# Fitting a nanobody to a DUF2203 protein

How does a binder grip a surface where oily side chains, charged groups and exposed backbone lie side by side? Nonpolar groups favor burial, while polar ones need new partners when they lose contact with water. This site on a DUF2203 domain-containing protein from an Acidobacteriota bacterium poses that problem to a nanobody.

Target sequence: MADSAAADKKRFTYDEAVRLLPEVRRITDAAYRAVDSASAEASTTEQAQAQVEALVTRWAQDVMALGLEVKGLWLVDFDSGSGYYCWQYPEEGLQFFHTYEEGFRGRTRIH

Starting nanobody: EVQLVESGGGLVQAGGSLRLSCVASGITFGLVEMAWYRQPPGNERDWVATIVDGITSYADSVKGRFTVSRDNAKNTLYLQMNSLEPEDTATYYCWDYWDSIWGQGTLVTVSS

Modelled complex:
């Protein structure tokens, strides 16, 4: 993020990110299931699209409120100060890292 | 295999406008982050603008003058550049978070 006018950008140690991950997973799992239900219950395609868009936006806002970066649908990055710990729902743990110059396919497993 | 191809660069006078395009050849997810960067002659590559899920952000130096947008039906990322200044002279690159790849770039030259 290069815009300094926004809310404070948070940085995480690995341990801090691991401790927060259960909450991120809970929020994301709830949003994922809400999107699935909204699609099944909608009476029109327009209604389904509007509900899904609202749910995804709320999910993104909730994740960003924890100081995290949304990199795509169900994709969350934790800024470490030297790169990102990278998590994609429904991965069980915080298992991947990539540099600021890399993206999803450039991530490597943390051991 | 996915490739990114930038176009729309050229020579323009200060105060002018250009619209850059970046076309993905292959499959690119529409909600995944894409970005524009630029490399001025003899300098490092600098971030310009980012779009993810309709959310945009801009470097301070281009805010208010440049607009990033995406047409998912055409797998195309755009950069509308207005009120161009000589300092905007650079090779402009697009970047795709999912595939972690860069395009080959398109040159923009802004003359005084």
């Amino acid at each position: 993020m290069a815009d300094s006018a926004a809310a404070d950008k948070k940085r995480f140690t690995y341990d801090e990110a691991v401790r927060l991950l259960p909450e991120v997973r809970r929020i994301t799992d709830a949003a994922y299931r809400a999107v699935d239900s909204a699609s099944a219950e909608a009476s029109t395609t327009e209604q389904a699209q509007a509900q899904v868009e609202a749910l995804v936006t709320r999910w993104a806002q909730d994740v960003m409120a924890l100081g995290l970066e949304v990199k795509g649908l169900w994709l969350v990055d934790f800024d470490s100060g030297s790169g990102y710990y990278c998590w994609q729902y429904p991965e069980e743990g915080l298992q991947f890292f990539h540099t600021y110059e890399e993206g999803f396919r450039g991530r490597t497993r943390i051991h | 295999e996915v490739q990114l191809v930038e176009s729309g660069g050229g020579l323009v006078q200060a105060g002018g406008s250009l619209r850059l395009s970046c076309v993905a050849s292959g499959i690119t997810f529409g909600l995944v982050e894409m970005a524009w960067y630029r490399q001025p002659p003899g300098n490092e590559r600098d971030w310009v603008a980012t779009i993810v899920d309709g959310i945009t952000s801009y470097a301070d130096s281009v805010k208010g003058r440049f607009t990033v947008s995406r047409d998912n039906a055409k797998n195309t990322l755009y950069l509308q550049m207005n009120s161009l200044e000589p300092e905007d002279t650079a090779t402009y690159y697009c970047w795709d978070y999912w595939d972690s790849i860069w395009g080959q770039g398109t040159l923009v030259t802004v003359s005084s």

Every structure and binding effect here is computed rather than measured. Residues are numbered sequentially along each chain, not by an antibody scheme. All mutations are in the binder, whose binding loops are CDR1, CDR2 and CDR3. Each trial starts from, and is compared with, the best design so far.

## Trial 1: W98M

What happens when W98M replaces a CDR3 tryptophan with flexible methionine?

Result: Computed binding is about the same, and the starting design stays. Binder Trp98 rests against target Leu75 and Phe104 and forms a backbone hydrogen bond with target Arg105. The variant cannot be placed reliably, so whether methionine keeps these contacts is uncertain.

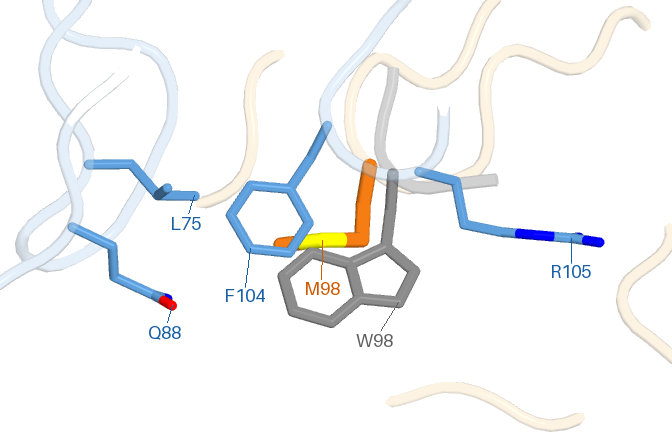
W98M is shown with the old side chain in gray, the new one in orange, and target Leu75, Phe104 and Arg105 in blue. Only one of the repeated predictions is pictured each time, with dashes for its possible hydrogen bonds; the description keeps to bonds found in a majority of the models.

## Trial 2: Y97F

What does removing a CDR3 hydroxyl with Y97F do?

Result: Computed binding goes down, and tyrosine stays. Binder Tyr97 lies against target Lys71, His98, Gly103 and Phe104, hydrogen-bonds to Asp77 and His98, and pairs its backbone with that of Phe104. Losing the hydroxyl plausibly leaves polar target groups without a partner, although the variant's position is too uncertain to confirm this.

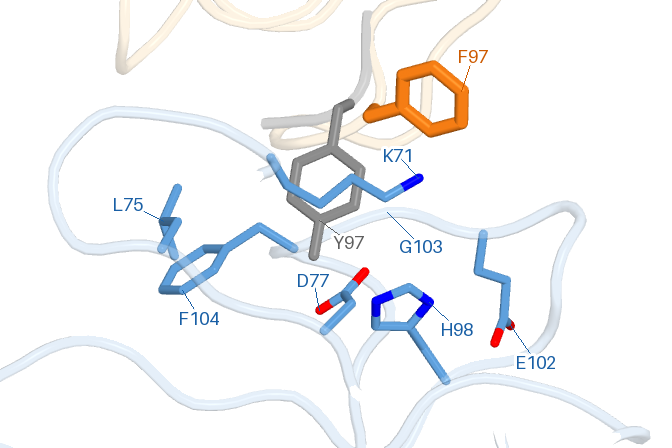
Y97F is laid onto the earlier design's pose beside target Lys71, Asp77, His98 and Phe104.

## Trial 3: V32A

How does the design respond to V32A, which trims a CDR1 side chain?

Result: It is predicted to bind much more tightly, and V32A is carried forward. Valine and alanine both only graze target Lys71, Gly72 and Leu75, so the contacts do not explain the gain. Perhaps the smaller residue lets the loop settle more comfortably.

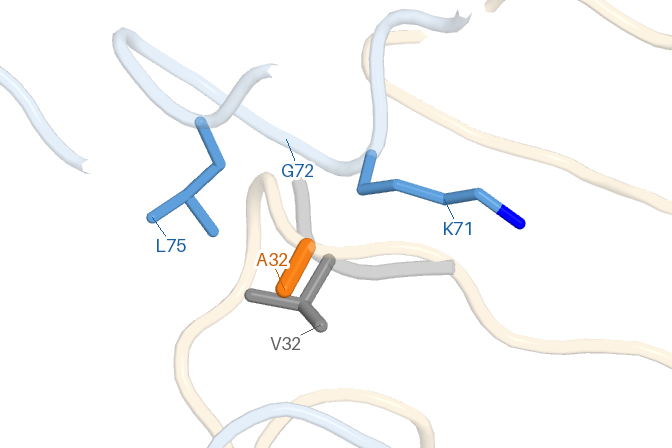
V32A is shown near target Lys71, Gly72 and Leu75.

## Trial 4: E33Y and W95Y

What if E33Y in CDR1 and W95Y in CDR3 introduce two tyrosines?

Result: Computed binding goes down sharply, and neither is kept. Binder Glu33 has a salt bridge and a backbone hydrogen bond with target Lys71, while binder Trp95 covers target Glu102 and Gly103. The mutations remove a charge and shrink a ring system, but the variant has no dependable placement, and this trial cannot separate their effects.

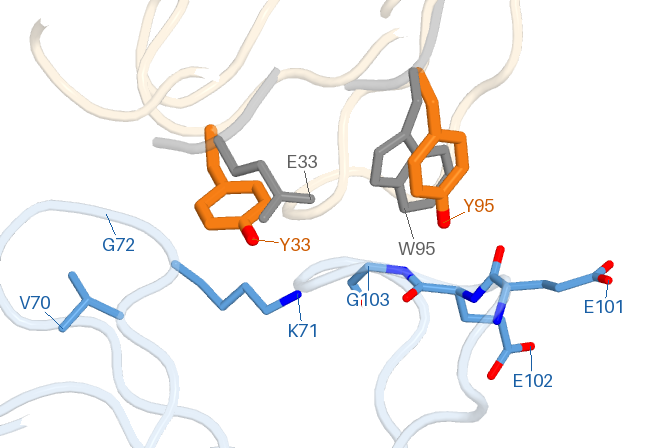
E33Y and W95Y are overlaid on the earlier design's pose near target Lys71, Glu102 and Gly103.

## Trial 5: D53L

What follows when D53L swaps a CDR2 acid for leucine?

Result: Computed binding goes up, and D53L joins the best design so far. Binder Asp53 touches target Val56, whereas leucine also reaches target Gly72 and Leu73. Binder Leu31 gains a backbone hydrogen bond with that same Leu73. This nonpolar patch probably suits a hydrocarbon better than a carboxylate, which is costly to pull out of water.

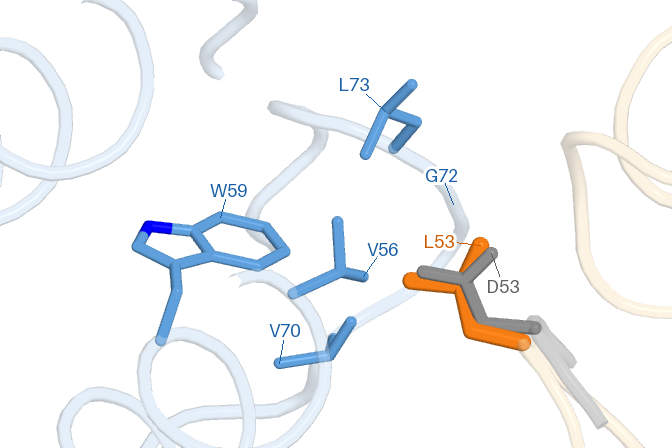
D53L is shown among target Val56, Trp59, Gly72 and Leu73.

## Trial 6: Y97T and S100N

How do Y97T and S100N fare together in CDR3?

Result: The variant is predicted to bind far more weakly and is set aside. Binder Tyr97 reaches target Asp77 and His98, and binder Ser100 hydrogen-bonds to the backbone of target Gly103. Threonine may be too short to replace tyrosine, but asparagine could also contribute, and the new contacts cannot be modelled with confidence.

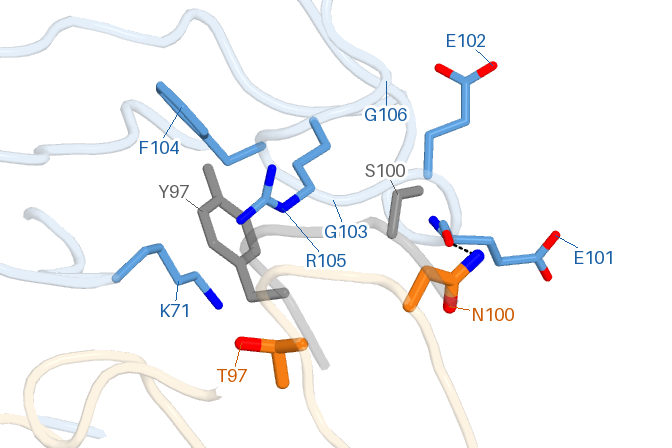
Y97T and S100N appear with target Lys71, Gly103, Phe104 and Arg105.

## Trial 7: Y97E

What does Y97E do by placing an acid in CDR3?

Result: Computed binding holds roughly level, so tyrosine stays. Binder Glu97 still touches target Lys71 and Gly103 and keeps the backbone pairing with Phe104, adding another hydrogen bond to that backbone. It loses the bonds to target Asp77 and His98 and sits near Asp77's negative charge, while binder Glu33 loses its salt bridge. The new bond may offset these costs, suggesting that a long polar side chain can stand in for the ring.

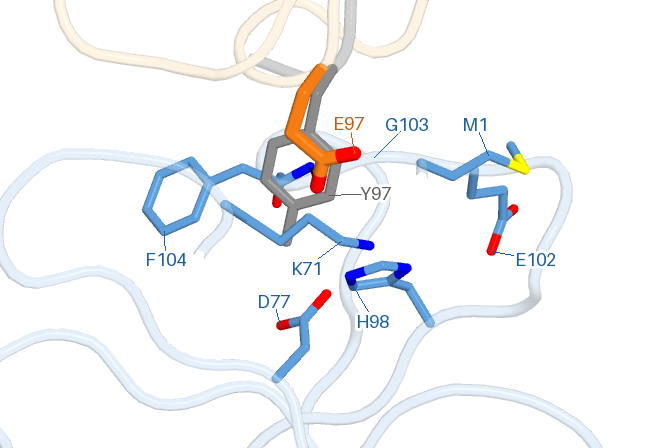
Y97E is shown beside target Lys71, Asp77, His98 and Phe104.

## Trial 8: A32L

What happens when A32L enlarges a CDR1 side chain?

Result: Computed binding goes down, and alanine remains. Binder Leu32 still only brushes target Lys71, Gly72 and Leu75. Some contacts form elsewhere, including binder Ile55 against target Met64, but binder Trp95 leaves target Glu102 and Gly103, and binder Trp98 leaves target Leu75. The added bulk seems to act indirectly, by shifting CDR3.

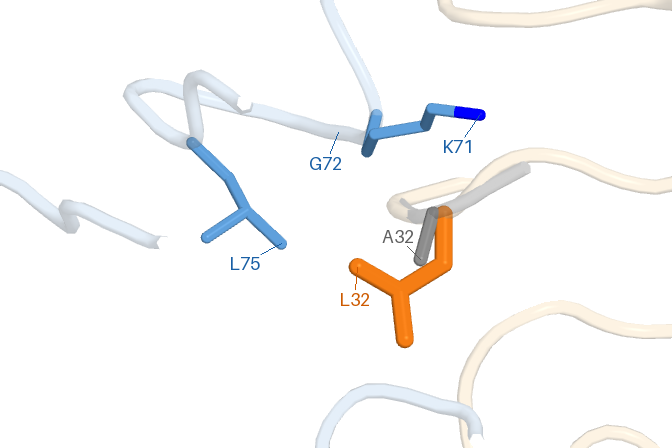
A32L appears next to target Lys71, Gly72 and Leu75.

## Trial 9: W95N

How does W95N, a change from ring to small amide in CDR3, affect the design?

Result: It is predicted to bind much more weakly, so tryptophan is retained. Binder Trp95 lies over target Glu102 and Gly103, but asparagine finds no lasting contact. Binder Ser100 also loses its hold on Gly103, although binder Tyr97 and Trp98 gain contacts. The broad ring probably helps seat CDR3 on this target loop.

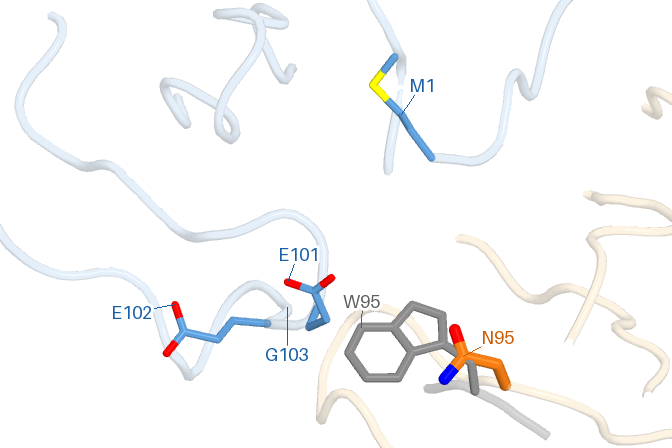
W95N is shown with target Glu101, Glu102 and Gly103.

## Trial 10: V52I

What comes of adding one carbon in CDR2 with V52I?

Result: Computed binding is essentially unchanged, and valine stays. Binder Val52 sits against target Val70 and Lys71, while isoleucine only skims them and Gly72. The salt bridge from binder Glu33 to target Lys71 also disappears, hinting that this charge pair is dispensable.

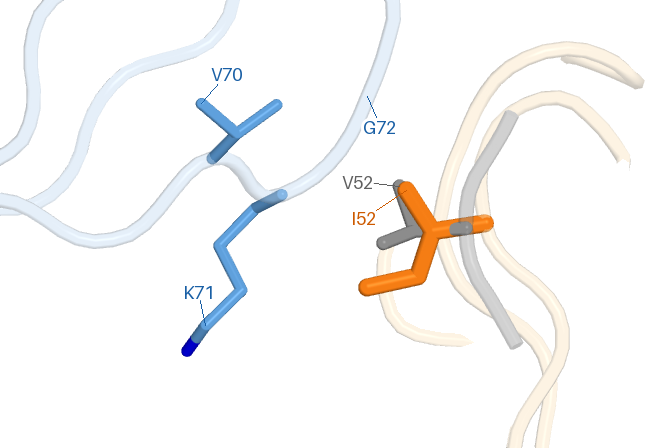
V52I is shown by target Val70, Lys71 and Gly72.

## Trial 11: I27E and E33Q

What if I27E adds a charge to CDR1 while E33Q removes one?

Result: The variant is predicted to bind about as tightly and is not adopted. Binder position 27 makes no persistent target contact in either form. Binder Gln33 gives up the salt bridge with target Lys71 but preserves the packing and backbone hydrogen bond. Unless the mutations offset each other, shape appears to matter more than charge here.

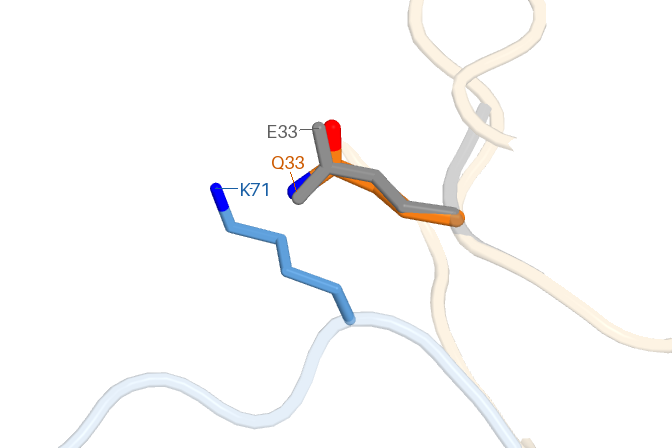
E33Q is shown with target Lys71.

## Trial 12: E33Y

What does E33Y in CDR1 do alone?

Result: Computed binding goes down steeply, and glutamate stays. Binder Tyr33 still touches target Lys71 but has neither the salt bridge nor the backbone hydrogen bond. The backbone bond from binder Leu31 to target Leu73 also goes, while binder Ile55 and Tyr97 gain packing. Since glutamine appears tolerated, the likelier cause is a bulky ring disturbing the backbone pairing.

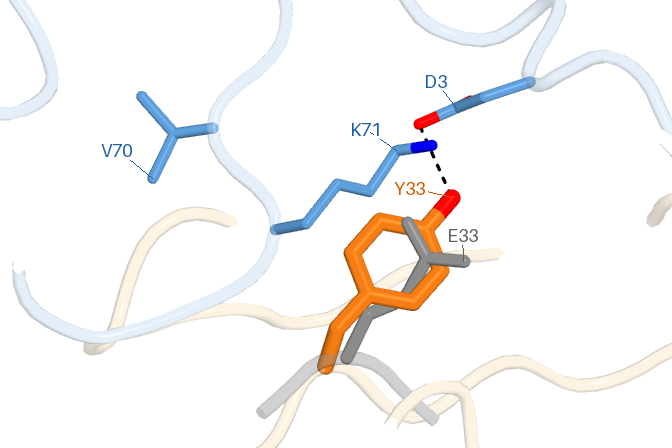
E33Y appears near target Asp3, Val70 and Lys71.

## Trial 13: I55M and W98M

How do two methionines, I55M in CDR2 and W98M in CDR3, fare?

Result: The design is predicted to bind more tightly, and both are carried forward. Binder Ile55 hardly reaches target Ala60 and Met64, whereas the longer methionine settles against both helix residues. Binder Met98 keeps the contacts with target Phe104 and Arg105, while binder Tyr97 takes over target Leu75. Binder Leu31 loses its backbone bond. The closer fit to the helix may explain the gain, but I55M is not tested alone.

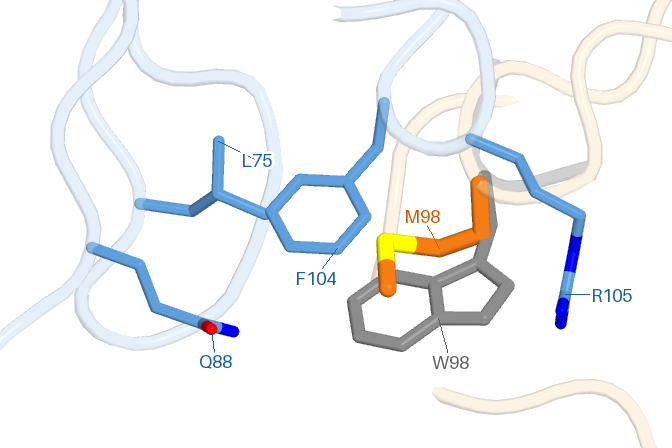
W98M is shown alongside target Leu75, Phe104 and Arg105.

## Trial 14: A32V and M98K

What follows when A32V restores valine in CDR1 and M98K adds a charge to CDR3?

Result: Computed binding goes down greatly, and both are discarded. Binder Lys98 retains the backbone bond with target Arg105 but no longer rests on Phe104, and binder Tyr97 loses target Leu75. Binder Val32 makes only glancing contact. Either mutation could be responsible: valine fares poorly against alanine in trial 3, and lysine may be unwelcome near an arginine.

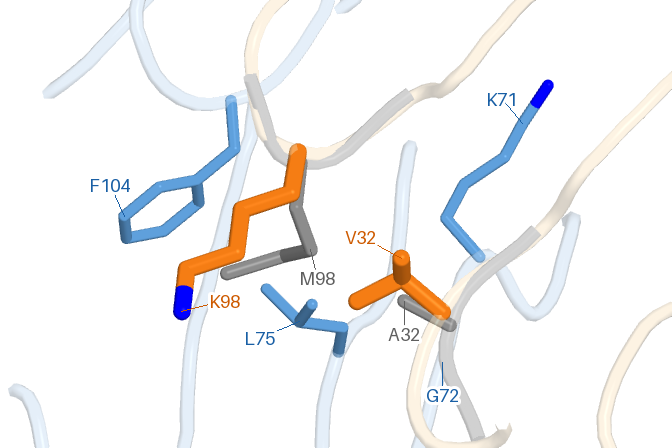
A32V and M98K are shown with target Lys71, Gly72, Leu75 and Phe104.

## Trial 15: L53G

What is the effect of removing a CDR2 side chain with L53G?

Result: The variant is predicted to bind far more weakly, so leucine stays. Binder Leu53 now nestles among target Val56, Trp59, Gly72 and Leu73, and glycine holds none of these contacts. The loss probably reflects an uncovered nonpolar patch, perhaps along with a floppier loop.

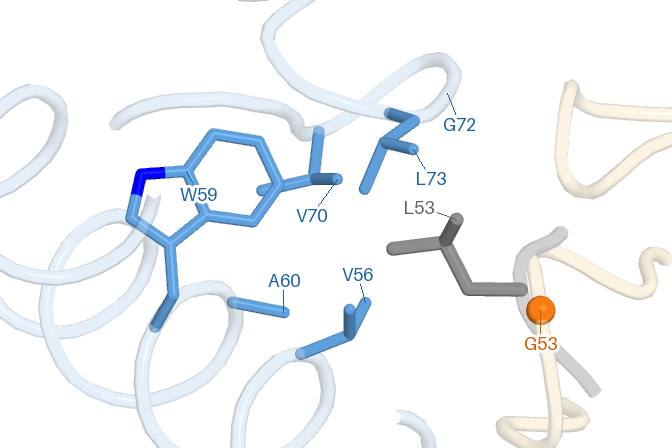
L53G appears among target Val56, Trp59, Gly72 and Leu73.

## Trial 16: L31A and E33D

What happens when L31A and E33D shorten two CDR1 side chains?

Result: Computed binding goes down by a wide margin, and neither is kept. Binder Leu31 only grazes target Gly72 and Leu73, while alanine gains a backbone bond to Leu73. Binder Asp33 keeps its packing and backbone bond with target Lys71 but loses the salt bridge, and binder Tyr97 slips off target Leu75. Other variants lose that bridge at little cost, so the contacts do not fully explain the drop.

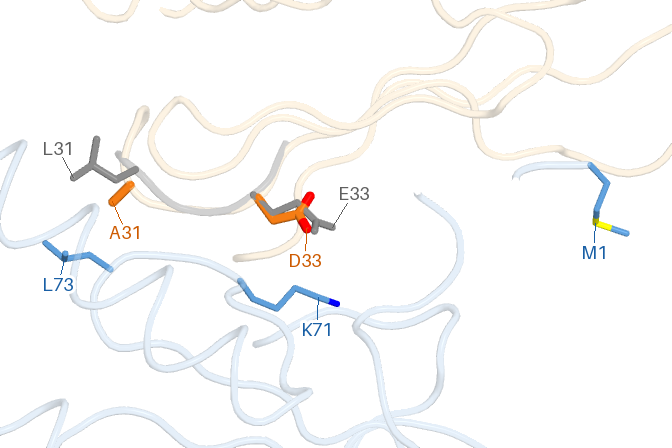
L31A and E33D are shown near target Met1, Lys71 and Leu73.

## Trial 17: L53F and S100Y

How does the design respond to aromatic rings from L53F in CDR2 and S100Y in CDR3?

Result: It is predicted to bind much more weakly, and the pair is dropped. Binder Phe53 keeps leucine's contacts and adds target Val70, but binder Val52 loses target Val70 and Lys71. Binder Tyr100 trades serine's hydrogen bond to target Gly103 for packing against Glu101 and Glu102, while binder Trp95 loses Glu102. Either ring may be displacing a neighbor.

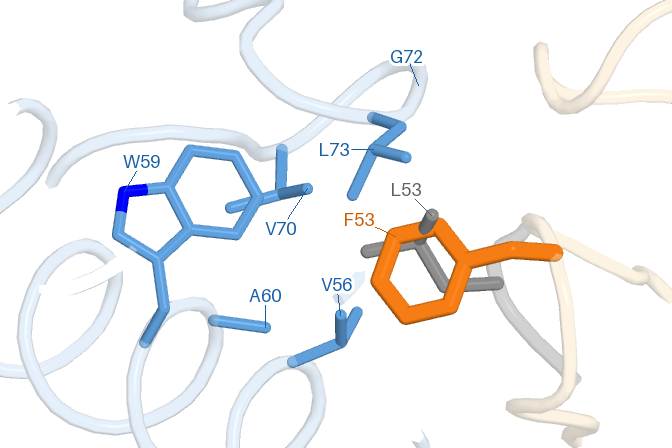
L53F is shown with target Val56, Trp59, Val70 and Leu73.

## The best design

The overall best comes from trial 13 and carries V32A, D53L, I55M and W98M. It is predicted to bind much more tightly than the start, with a confidently modelled interface.

Final sequence: EVQLVESGGGLVQAGGSLRLSCVASGITFGLAEMAWYRQPPGNERDWVATIVLGMTSYADSVKGRFTVSRDNAKNTLYLQMNSLEPEDTATYYCWDYMDSIWGQGTLVTVSS

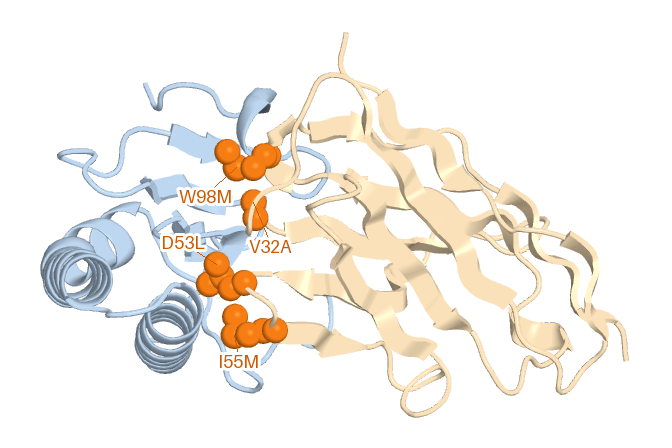
The final complex shows the target in pale blue and the binder in pale orange, with side chains that differ from the start as orange spheres.

## What does this target want from a binder?

The predictions favor nonpolar CDR2 side chains: Val52 against the target strand, Leu53 on the patch around target Val56 and Leu73, and probably Met55 against the helix. In CDR1 they favor small Ala32, with glutamate or apparently glutamine at position 33 pairing its backbone with target Lys71.

In CDR3 they favor broad Trp95 and small Ser100 over target Gly103, and a long polar residue at position 97, where tyrosine reaches target Asp77 and His98 and glutamate does about as well. Methionine or tryptophan at position 98 covers target Phe104. Binder Asp99 forms a salt bridge with target Arg105, though its contribution is untested.

The predictions disfavor enlarging binder Ala32, and placing tyrosine at 33, glycine at 53, asparagine at 95 or phenylalanine at 97. Binder Asp33, Phe53, Thr97, Lys98 and larger residues at 100 are among the less certain risks, because they appear only in paired mutations.